Editing a minibinder against FlgC

A lone tyrosine supplied the only aromatic ring in the binding site on FlgC, a rod protein of the flagellar basal body. The rest of this mostly helical surface mixed leucine, methionine, isoleucine and alanine with polar serine and asparagine.

Target sequence: MSLFSVMNTAATALAAQSLRLNTTASNLANANSTTSSMDTTYRARQPVFAPMFDELSDSGDDAAVGVEVQGIVESQAPLRREYQPGSPMADADGYVFMSNVNVIEEMANMISASRSYQTNIEIMDAAKQMLTRTLSIGQQ

Starting binder sequence: SSFFFDSEYVQIKLLEINGYFVVFVYDKITKKFVLFIPGPDNPEVREIAEEKFEEFKEFVESQ

Every structure and binding outcome here came from computation, and none was measured. The 63-residue starting binder laid four strands against the site. Each step edited the best design so far, and its edits were carried forward only where stated.

1. Under p.Phe5Tyr and p.Val10Ile, predicted binding to FlgC was greatly impaired. Binder Phe5 had rested against target Ser18, Leu21 and Tyr117, and binder Val10 against target Ala25. The variant could not be placed reliably, so its contacts were unknown. Both edits added bulk, which may have crowded a close fit.

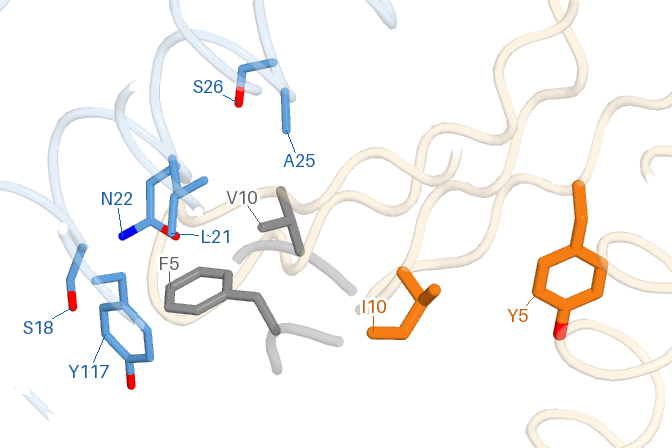
The p.Phe5Tyr and p.Val10Ile edits overlaid on the earlier pose near target Ser18, Leu21, Ala25 and Tyr117, with old side chains gray, new ones orange and target residues blue. In every panel, a dashed line is a polar contact in that particular model; the discussion ignores those that don't recur across predictions.

2. With p.Tyr9Leu and p.Val23Glu, the complex was expected to be far less stable. Binder Tyr9 had touched target Asn22, while binder Val23 had met target Met107 and Met110. No dependable pose emerged. Burying a carboxylate against methionines was a plausible cost, although the loop edit may also have contributed.

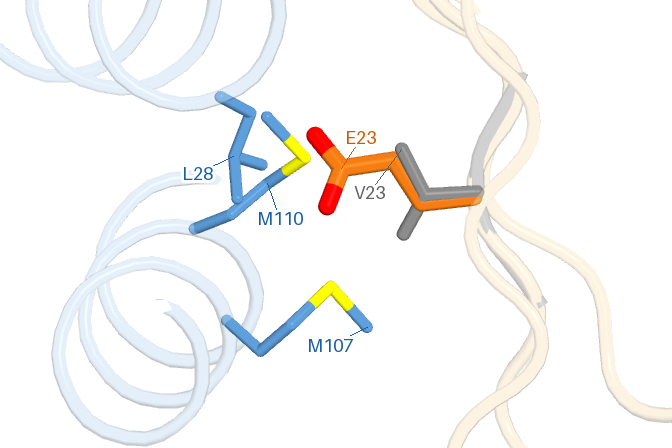
The p.Val23Glu edit overlaid on the earlier pose, beside target Leu28, Met107 and Met110.

3. The p.Phe3His and p.Asp27Phe variant was predicted to be much less able to bind. Binder Phe3 had lain against target Leu21, Ser114 and Tyr117, and binder Asp27 against target Ala29. The new binding geometry was uncertain. Histidine may have been too polar for its patch, or phenylalanine too large for the aspartate's place.

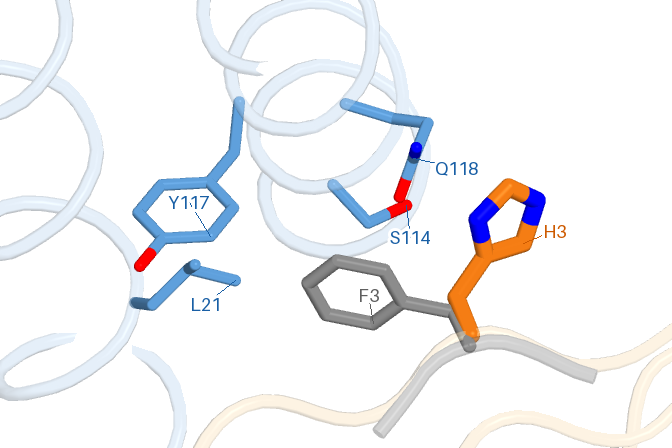
The p.Phe3His edit overlaid on the earlier pose, among target Leu21, Ser114 and Tyr117.

4. When p.Phe21Asp and p.Phe33Tyr were introduced, the modelled complex was tighter, and both edits were kept. Binder Asp21 touched target Ile111, as the phenylalanine had, and binder position 33 made no consistent target contact before or after. These contacts did not explain the gain.

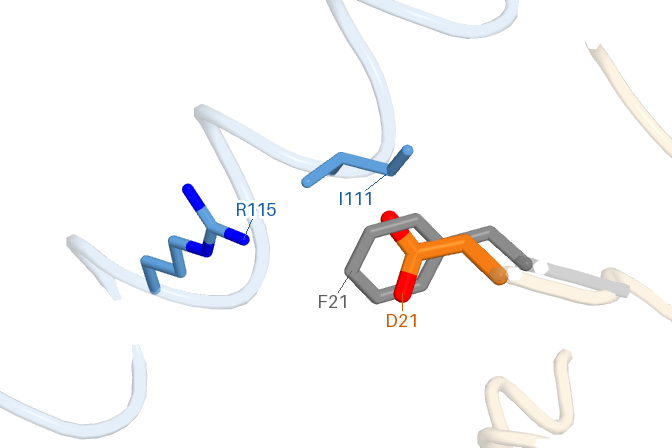
The p.Phe21Asp edit beside target Ile111 and Arg115.

5. Versus the best design so far, the p.Val23Ala and p.Phe36Ala variant was predicted to be much the stronger binder, and both edits were carried forward. Binder position 23 kept target Met107 but lost Met110. Binder position 36 gave up target Leu28 and Val103 and only grazed Met107, while binder Leu14 gained target Met110. Smaller side chains perhaps let the sheet settle better against the helices, though neither edit could be credited alone.

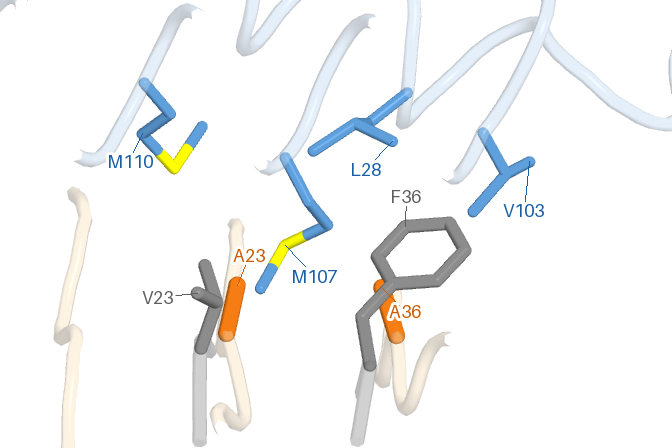
The p.Phe36Ala and p.Val23Ala edits with target Leu28, Val103, Met107 and Met110.

6. Under p.Phe3Met and p.Leu14Val, computed binding was severely impaired. Binder Phe3 had reached target Leu21, Ser114, Tyr117 and Gln118, whereas methionine retained only Ser114. Binder position 14 kept target Ile111 but traded Met110 for Ser114. Packing also shifted elsewhere, and binder Asp21 gained a salt bridge to target Arg115, which apparently could not offset the losses.

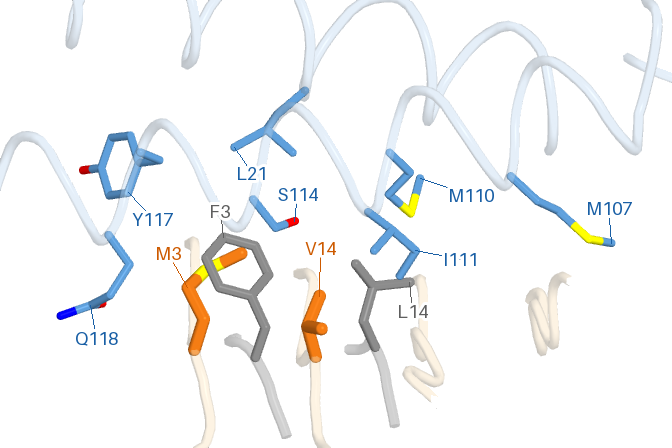
The p.Phe3Met and p.Leu14Val edits with target Leu21, Met110, Ile111, Ser114 and Tyr117.

7. Once the binder acquired p.Tyr9Gln and p.Asp27Asn, the complex was expected to be less stable. Binder Gln9 still met target Asn22, and binder Asn27 still met target Ala29. Losing a ring or a charge may have mattered, but the unchanged contacts left the cause unresolved.

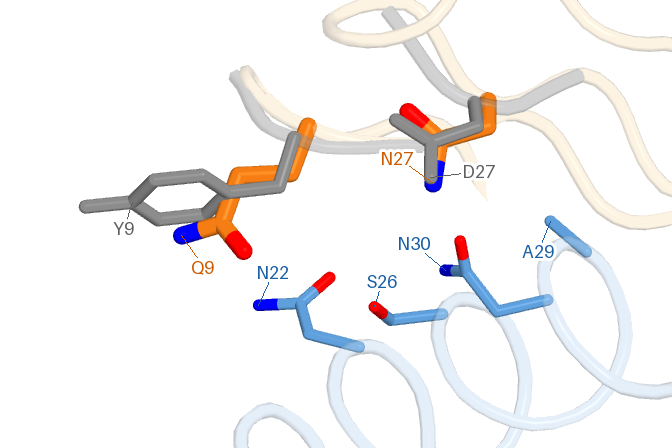
The p.Asp27Asn and p.Tyr9Gln edits near target Asn22, Ser26, Ala29 and Asn30.

8. The p.Phe3Tyr and p.Ser7Tyr edits were predicted to leave the design far less able to bind, and its position on FlgC was unclear. Binder position 3 gained a hydroxyl on the ring that had faced target Leu21 and Tyr117. Binder Ser7 had hydrogen-bonded to target Asn22, an arrangement that a much longer tyrosine might not reproduce.

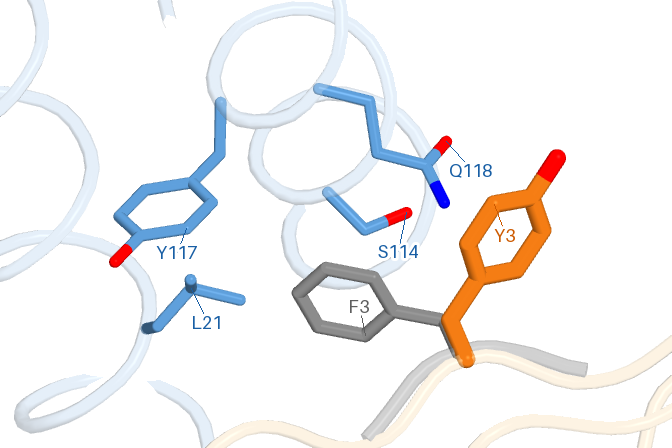
The p.Phe3Tyr edit overlaid on the earlier pose, near target Leu21, Ser114, Tyr117 and Gln118.

9. When p.Tyr9Trp and p.Leu14Val were introduced, the modelled complex was far weaker. Binder Tyr9 had contacted target Asn22, and binder Leu14 had spanned target Met110 and Ile111, but the replacements could not be located with confidence. As in step 6, valine may have been too short at position 14, although that edit was never tested alone.

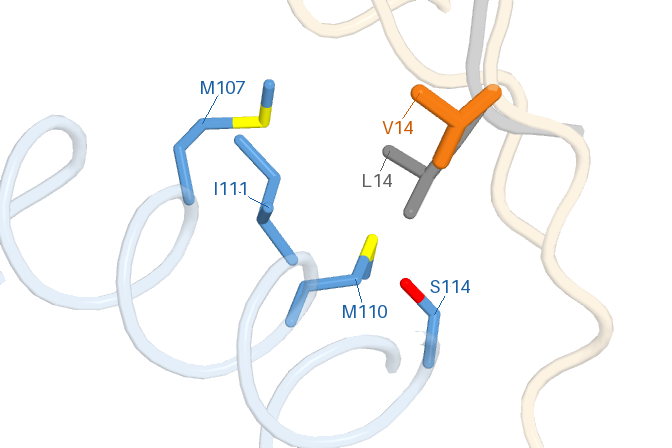
The p.Leu14Val edit overlaid on the earlier pose, beside target Met110, Ile111 and Ser114.

10. Against the best design so far, the p.Ser2Ala and p.Ile12Gln variant was computed to be much the weaker binder. Binder position 2 lost only a faint contact with target Gln118. Binder Ile12 had joined target Leu21, Ala25 and Met110, whereas glutamine reached just Met110. A polar amide in this hydrophobic patch seemed the likelier cause.

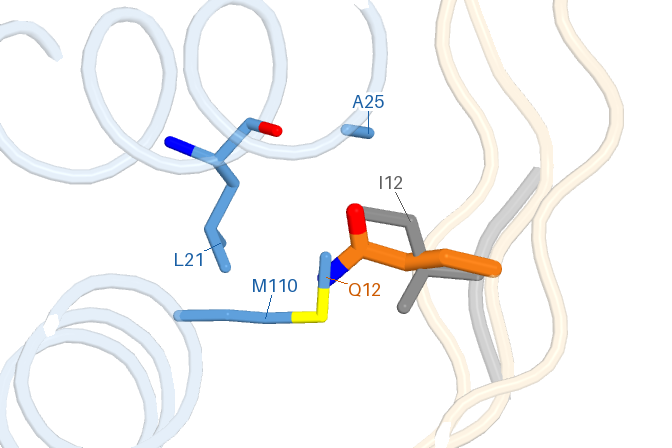
The p.Ile12Gln edit among target Leu21, Ala25 and Met110.

11. Under p.Val34Ser and p.Pro38Lys, predicted binding was improved, and both edits were retained. Binder Val34 had leaned on target Leu28 and Ala29; serine kept Ala29 and hydrogen-bonded to the Leu28 backbone. Binder Lys38, like the proline, touched target Met107. Binder Val25 gained target Leu28 and Ala29, binder Val10 gained target Asn22, and binder Asp27 left target Ala29. The new bond and repacking plausibly helped, but the edits' contributions could not be separated.

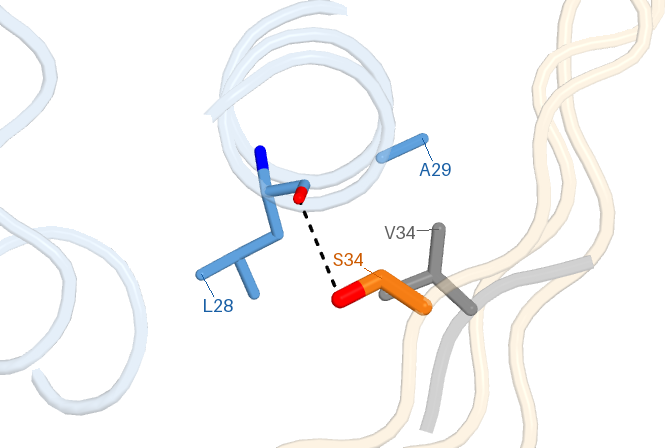
The p.Val34Ser edit beside target Leu28 and Ala29.

12. With p.Phe5Glu and p.Lys32Phe, the complex was expected to be much less stable. Binder position 5 lost target Leu21 and Tyr117 and merely brushed Ser18 and Asn22, while binder Tyr9 lost target Asn22. Binder position 32 kept target Ala29 and added Ser33. That addition probably could not compensate for replacing a well-packed ring with a charge.

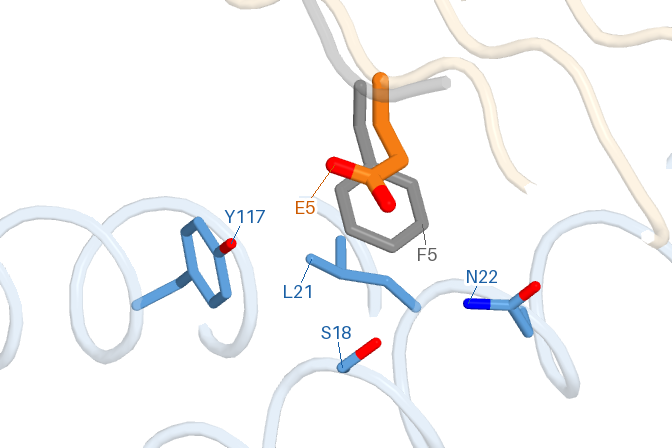
The p.Phe5Glu edit with target Ser18, Leu21, Asn22 and Tyr117.

13. The p.Phe5Gln and p.Tyr9Gln variant was predicted to be far less able to bind. Binder Gln5 held target Leu21 but lost Ser18 and Tyr117, and binder Gln9 exchanged packing against target Asn22 for a hydrogen bond. Because glutamine is neutral, this suggested that losing the Phe5 ring could be costly even without adding a charge.

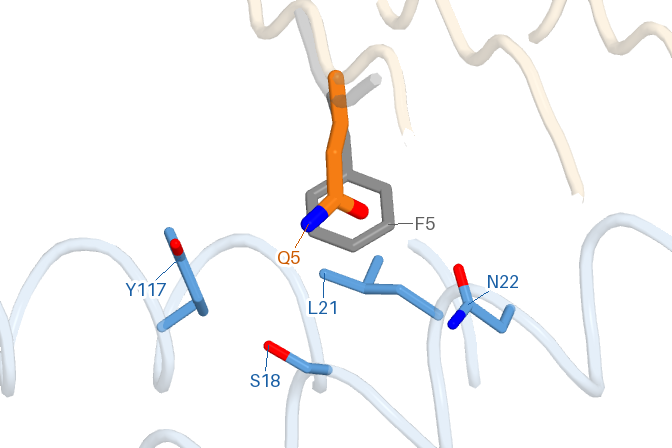
The p.Phe5Gln edit near target Ser18, Leu21, Asn22 and Tyr117.

14. When p.Val25Ile and p.Lys38Phe were introduced, the computed complex was much weaker. Binder position 25 kept target Ala25, Leu28 and Met110 but lost Ala29. Binder position 38 kept target Met107 and added Ile111. Extra bulk may have disturbed the fit, but these modest changes did not account for so large a drop.

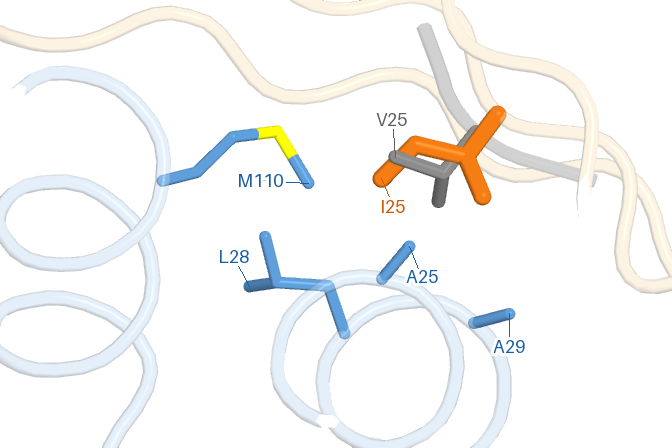
The p.Val25Ile edit among target Ala25, Leu28, Ala29 and Met110.

15. Versus the best design so far, the p.Phe5Ile and p.Lys38Ile variant was predicted to bind far more weakly. No trustworthy pose showed what replaced the contacts of binder Phe5 with target Ser18, Leu21 and Tyr117, or of binder Lys38 with target Met107. Branched isoleucine may have been a poor substitute for a flat ring, though losing the lysine could also have mattered.

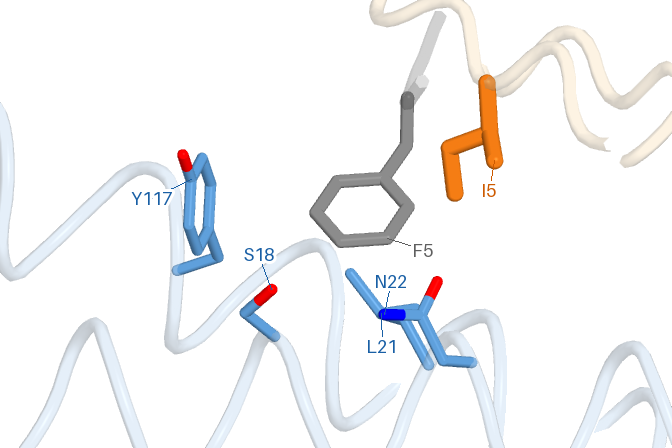
The p.Phe5Ile edit overlaid on the earlier pose, near target Ser18, Leu21 and Tyr117.

16. Under p.Val10Ser and p.Lys32Ser, modelled binding was impaired. Binder position 10 traded packing against target Asn22 and Ala25 for a hydrogen bond to Asn22. Binder Ser32 only skimmed target Ala29, where lysine had rested, and binder Val25 lost target Leu28, Ala29 and Met110. The new bond seemed to be worth less than the lost packing.

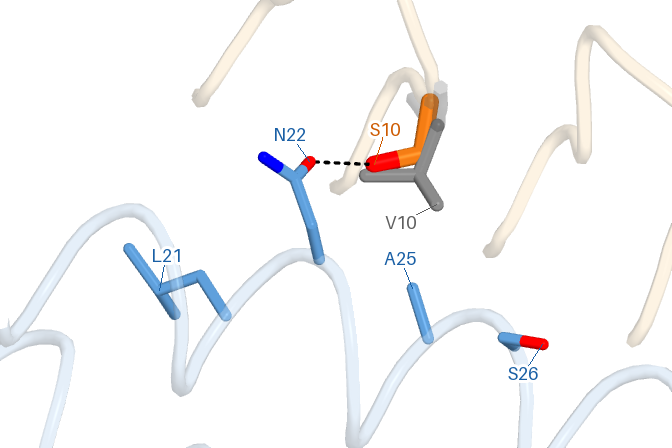
The p.Val10Ser edit beside target Leu21, Asn22, Ala25 and Ser26.

The best design overall came from step 11 and carried p.Phe21Asp, p.Val23Ala, p.Phe33Tyr, p.Val34Ser, p.Phe36Ala and p.Pro38Lys. It was predicted to bind far better than the starting design, with a confidently modelled interface.

Final binder sequence: SSFFFDSEYVQIKLLEINGYDVAFVYDKITKKYSLAIKGPDNPEVREIAEEKFEEFKEFVESQ

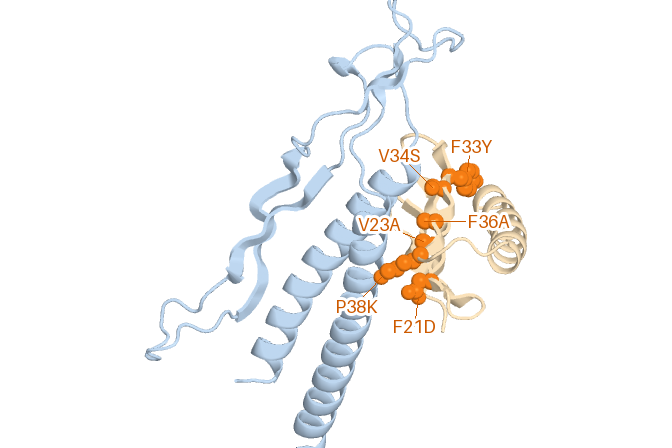
The whole final complex, with the target pale blue, the binder pale orange and side chains that differ from the start as orange spheres.

Against FlgC, the predictions favored a hydrophobic binder face: phenylalanines at positions 3 and 5 against target Leu21 and Tyr117, and aliphatic Val10, Ile12, Leu14 and Val25 across target Ala25, Leu28, Met110 and Ile111. Near target Met107, they favored small side chains at binder positions 23 and 36, along with Lys38. Polar groups completed the preferred interface, with hydrogen bonds from binder Ser7 to target Asn22, binder Asp27 to target Ser26 and Asn30, binder Thr30 to target Asn30, and binder Ser34 to the target Leu28 backbone.

The predictions disfavored binders that replaced Phe3, Phe5 or Tyr9, shortened Leu14, enlarged Ser7, Val10 or Val25, or put polar groups at positions 10, 12 or 23. Because edits came in pairs, each single-position preference remained an inference, but a new hydrogen bond or salt bridge did not rescue designs that gave up central packing.